# Nanobody variants against the phosphocarrier protein HPr

The target is the bacterial phosphocarrier protein HPr.

Target sequence: MARLERMFLIVNTLGLHARAAAQLVQTANRYRAEVQVTKDGAEVNGKSIMGVLTLAAAKGTQIVVACEGEDAQAAMDALAKVIENGFGEK

Starting nanobody, numbered sequentially along the chain: QVQLQESGGGLVQAGGSLRLSCTTSGFTDSTDLLSWFRQAPGEEREFVGAIVESFGFTYYADSVKGRFTISRDNAKNTFYLQMNSLKTEDTAVYYCAAADEEDSRGLEPKNFQYWGQGTQVTVSS

All structures and binding outcomes here are computed, and only experiments could confirm them.

## 1. What does mutating glycine 106 to valine do?

Gly106, in the binder's CDR3 loop, just grazes target Leu53. Predicted binding is reduced, so the starting design remains the template, the best design so far. The model cannot place this variant confidently, leaving no contacts to explain the loss.

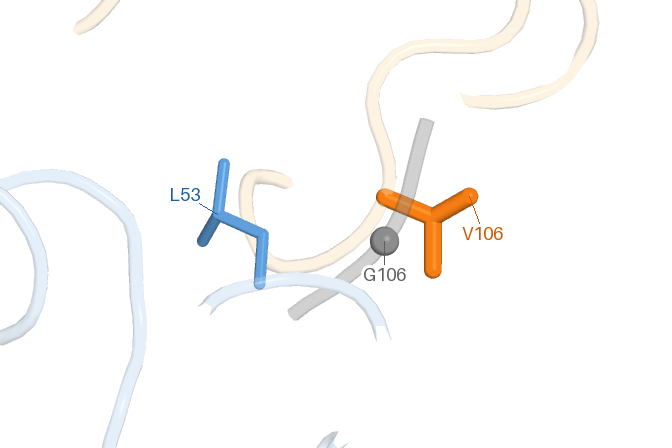
Glycine 106 to valine beside target Leu53, with the old residue gray, the new one orange and target residues blue. Dashes in these pictures mark polar contacts in a single prediction; the text goes by what most predictions agree on, which may be fewer bonds.

## 2. How does aspartate 29 to glutamate fare?

Asp29 in CDR1 lies at the edge of contact with target Arg19. The variant ranks about level with the template. Glu29 makes a backbone hydrogen bond with Arg19, but binder Asp32 and Ser54 give up contacts with that arginine, which may cancel any benefit.

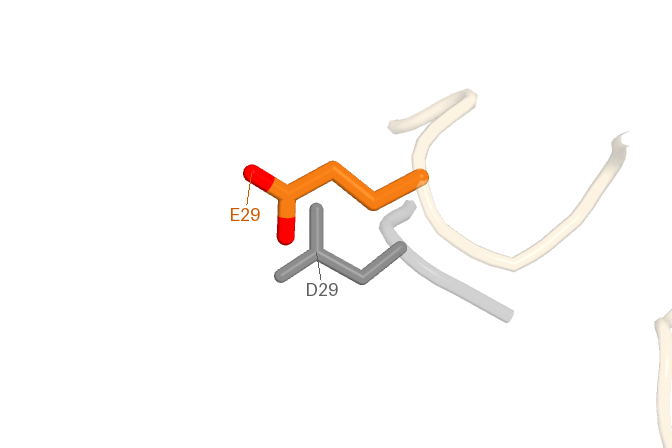
Aspartate 29 to glutamate, with no target residue near enough to draw.

## 3. What follows from changing phenylalanine 55 to glycine?

Phe55 in CDR2 lies along a target helix, against Arg19, Ala22, Gln23 and Gln26. Predicted binding is essentially unchanged. Glycine keeps no steady contact, which suggests that the ring contributes little overall despite touching so much.

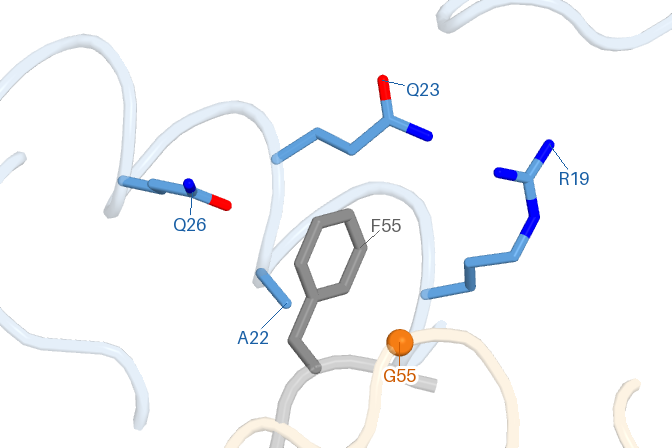
Phenylalanine 55 to glycine, with target Arg19, Ala22, Gln23 and Gln26.

## 4. Where does leucine 107 to phenylalanine rank?

Leu107 in CDR3 rests on target Met50 and Leu53. This variant ranks higher and becomes the template. Phe107 keeps both partners and reaches Ile49, probably covering this hydrophobic patch more fully, although binder Phe47 loses touch with target Met50.

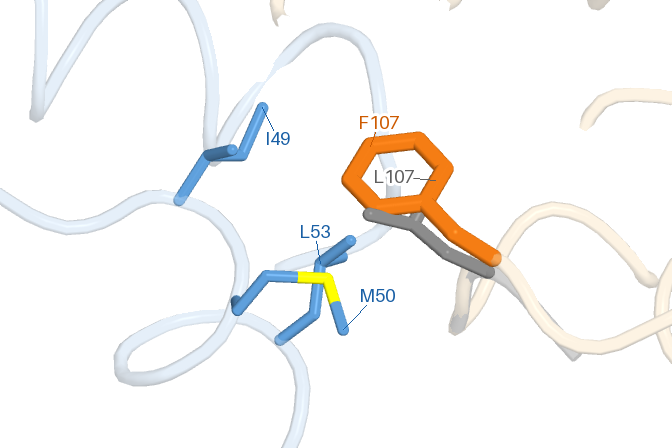
Leucine 107 to phenylalanine near target Ile49, Met50 and Leu53, with the old binder overlaid on the new pose.

## 5. What is the effect of phenylalanine 55 to valine?

In the new template, binder Phe55 touches target Arg19 and Gln23. The mutation brings a large predicted gain and is carried forward. Val55 sits against target Ala22 and Gln23 and makes a backbone hydrogen bond with Gln26. A compact side chain may let the loop settle on the helix while supplying packing that glycine cannot.

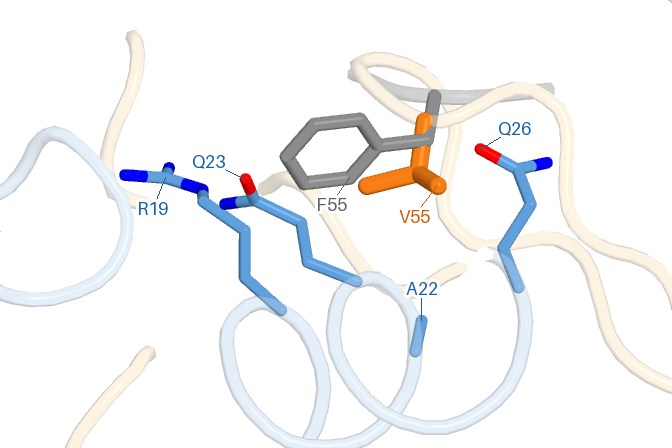
Phenylalanine 55 to valine, with target Arg19, Ala22, Gln23 and Gln26.

## 6. How does arginine 105 to valine compare?

Arg105 in CDR3 only brushes target Leu53 in this template. The model sees little difference. Val105 meets target His17, while binder Glu101 comes near the like-charged target Glu89, possibly offsetting the new packing.

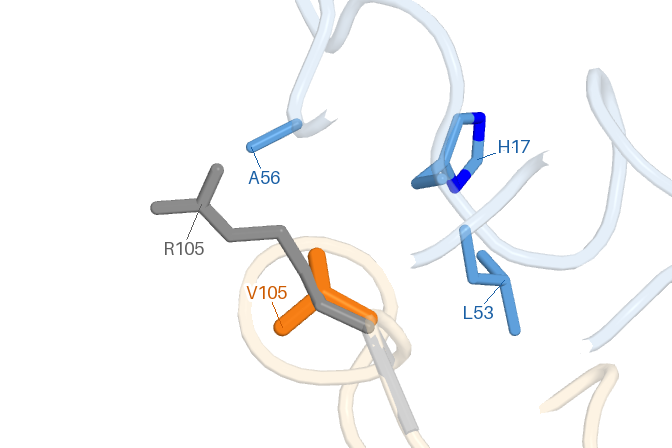
Arginine 105 to valine among target His17, Leu53 and Ala56.

## 7. What does serine 54 to aspartate do?

Ser54 in CDR2 makes only glancing contact with target Arg19. Predicted binding stays about the same. Hydrogen bonds shift elsewhere, with binder Ser104 trading target His17 for the Ala18 backbone. Asp54 itself forms no salt bridge with Arg19, so a nearby opposite charge seems insufficient.

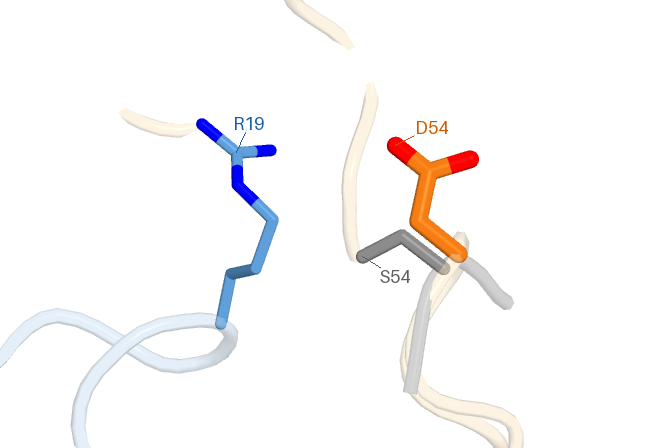
Serine 54 to aspartate beside target Arg19.

## 8. How does serine 104 to tyrosine fare?

Ser104 in CDR3 hydrogen-bonds to target His17 and pairs backbone to backbone with Ala18. By the model, the variant is far less likely to bind. Tyr104 leans on Ala18 but keeps neither bond, probably because its bulk holds the loop away from the target's backbone.

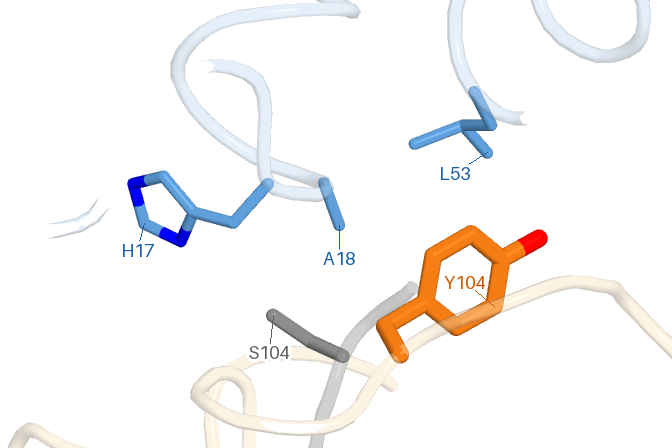
Serine 104 to tyrosine, with target His17, Ala18 and Leu53.

## 9. What comes of glutamate 101 to phenylalanine?

Glu101 in CDR3 touches target Leu14 and His17 and forms a salt bridge with Arg19. The result is a predicted loss. Phe101 keeps the packing and adds a backbone hydrogen bond with His17, but the salt bridge goes, as does binder Ser104's bond to His17. A rigid, nonpolar ring may suit this partly polar spot poorly.

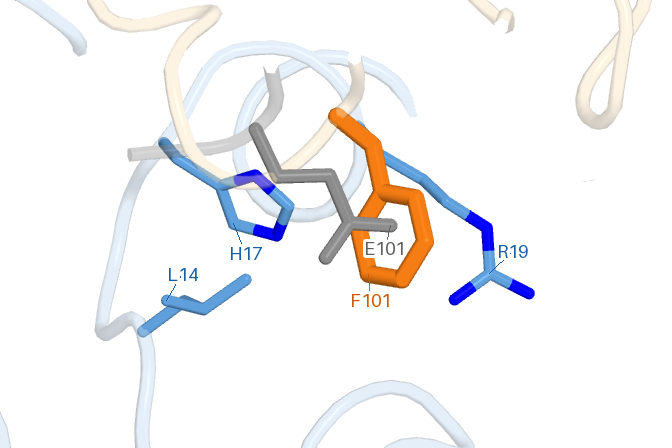
Glutamate 101 to phenylalanine near target Leu14, His17 and Arg19.

## 10. Where does valine 55 to tyrosine rank?

Binder Val55 contacts target Ala22 and Gln23, with a backbone hydrogen bond to Gln26. The variant ranks far lower. Tyr55 spreads along the helix and hydrogen-bonds to Gln23, but target Arg19 loses its salt bridge with binder Asp32 and its packing with Val52. The large ring appears to unsettle its neighbors, consistent with valine also outranking phenylalanine.

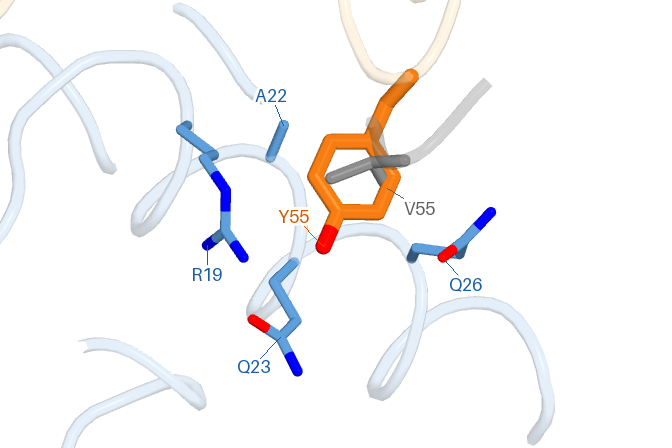
Valine 55 to tyrosine, with target Arg19, Ala22, Gln23 and Gln26.

## 11. What is the effect of glutamate 101 to lysine?

Binder Glu101 pairs its charge with target Arg19 and lies against Leu14 and His17. Reversing that charge leaves predicted binding roughly unchanged. Lys101 retains only the His17 contact, while binder Ser54 gains a hydrogen bond to Arg19. The salt bridge therefore looks dispensable, and phenylalanine's loss more likely reflects its shape or nonpolar character.

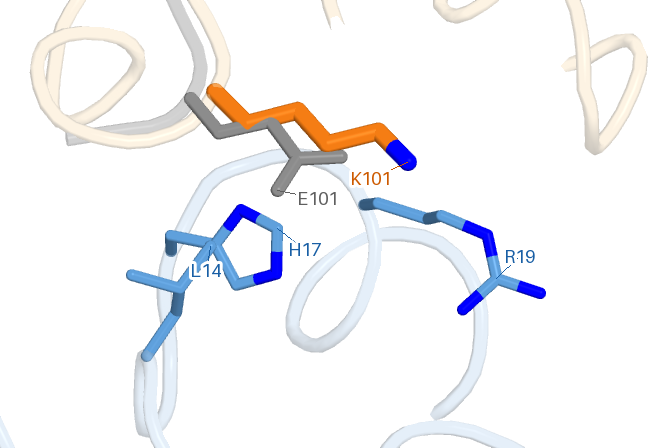
Glutamate 101 to lysine near target Leu14, His17 and Arg19.

## 12. How does serine 30 to aspartate compare?

Ser30 in CDR1 has no lasting contact with the target. The ranking hardly moves. Asp30 has none either, so the added charge probably lies outside the working interface.

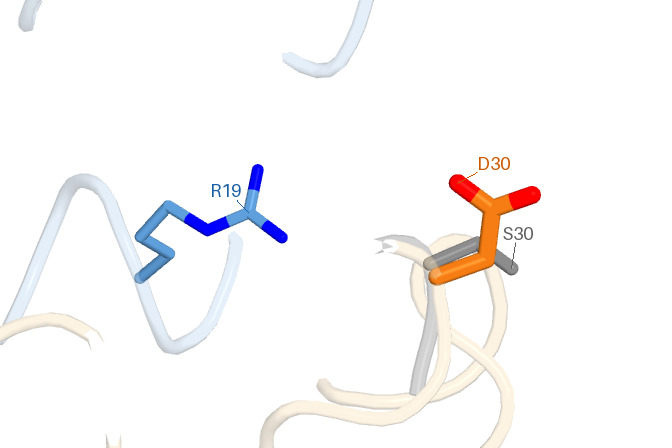
Serine 30 to aspartate, shown with target Arg19.

## 13. What does arginine 105 to leucine do?

Binder Arg105 still just skims target Leu53. The variant is about as likely to bind as the template, by the model. Like valine, leucine reaches target His17, and that contact alone apparently adds little.

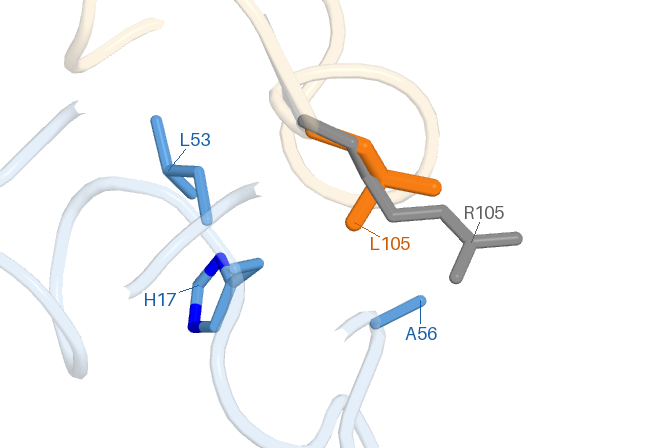
Arginine 105 to leucine among target His17, Leu53 and Ala56.

## 14. What follows from phenylalanine 57 to alanine?

Phe57 in CDR2 nestles against target Ala22, Val25 and Ile49. Predicted binding is sharply reduced. Ala57 makes no steady contact, and binder Val55 and Tyr59 lose their packing against target Gln23 and Met50, respectively. The ring likely acts as a hydrophobic anchor that also positions its neighbors.

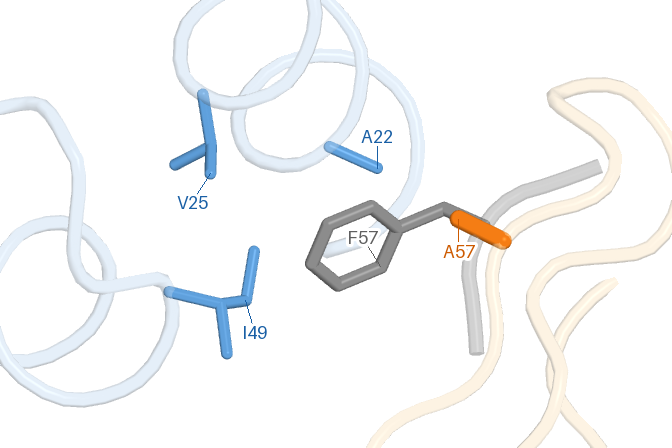
Phenylalanine 57 to alanine, with target Ala22, Val25 and Ile49.

## 15. How does glycine 106 to leucine fare?

Binder Gly106 has only marginal contact with target Leu53. A large predicted loss follows the mutation. Leu106 does pack against Leu53, but binder Ser104 loses its hydrogen bond to target His17. Since valine also ranks lower here, the loop may need glycine's small size or backbone flexibility.

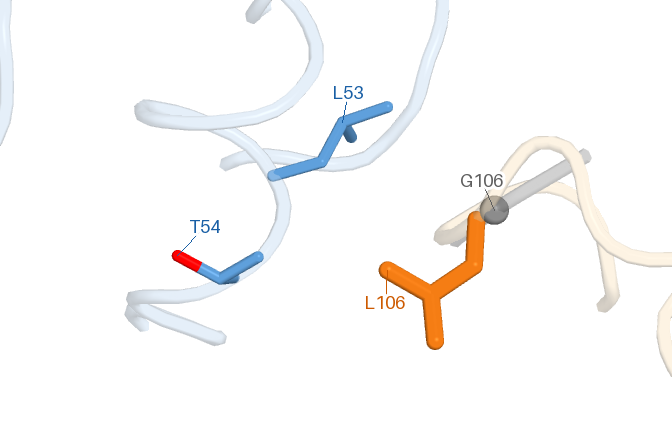
Glycine 106 to leucine beside target Leu53 and Thr54.

## 16. What comes of arginine 105 to tyrosine?

Binder Arg105 offers only its faint touch on target Leu53. Predicted binding is improved, and the mutation is kept. Tyr105 lies against target Leu16 and His17 and hydrogen-bonds to the backbone of Leu14. A ring tipped with a hydroxyl can combine broad packing with polar bonding, which may explain its advantage over valine and leucine.

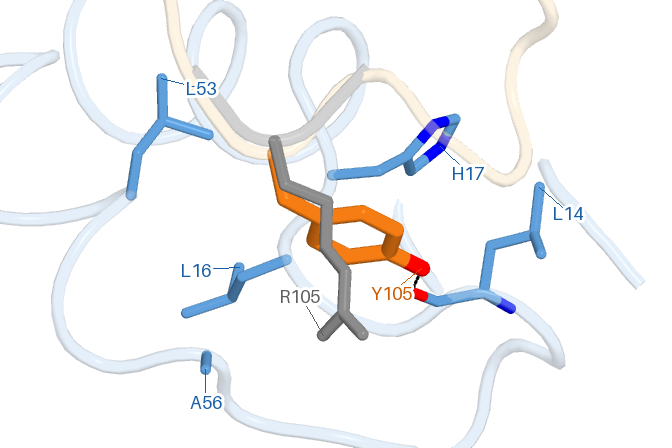
Arginine 105 to tyrosine, with target Leu14, Leu16, His17, Leu53 and Ala56.

## The design and its interface

The best design carries leucine 107 to phenylalanine, phenylalanine 55 to valine and arginine 105 to tyrosine. It ranks far higher than the start, and its interface is predicted with confidence.

Final sequence: QVQLQESGGGLVQAGGSLRLSCTTSGFTDSTDLLSWFRQAPGEEREFVGAIVESVGFTYYADSVKGRFTISRDNAKNTFYLQMNSLKTEDTAVYYCAAADEEDSYGFEPKNFQYWGQGTQVTVSS

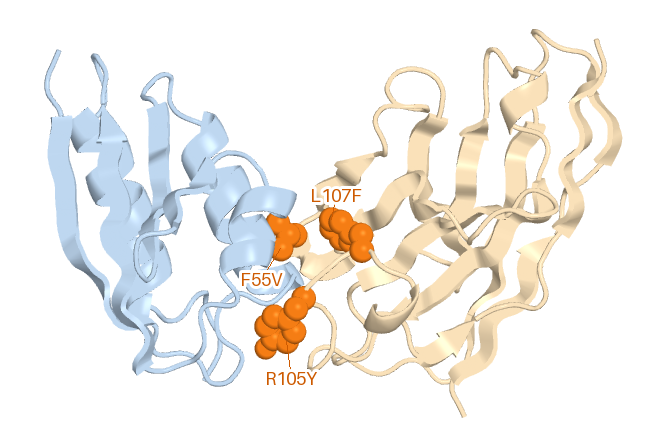
The final complex, with the target pale blue, the binder pale orange and the mutated side chains as orange spheres.

The predictions favor a binder that covers HPr's helices with well-fitted hydrophobic side chains. Binder Phe57 spans target Ala22, Val25 and Ile49, while Phe107 covers target Ile49, Met50 and Leu53. Compact valine suits binder position 55. Binder Leu33, Val52 and Tyr59 add packing, though no variant tests them.

Around target Leu14 to Ala18, the model prefers a CDR3 with small serine at 104, tyrosine at 105 and glycine at 106. Binder position 101 accepts a long, flexible side chain of either charge, while the acidic mutations at 29, 30 and 54 bring no predicted gain. The predictions argue against large rings at 55, 101 or 104, adding bulk at 106, and removing the ring at 57.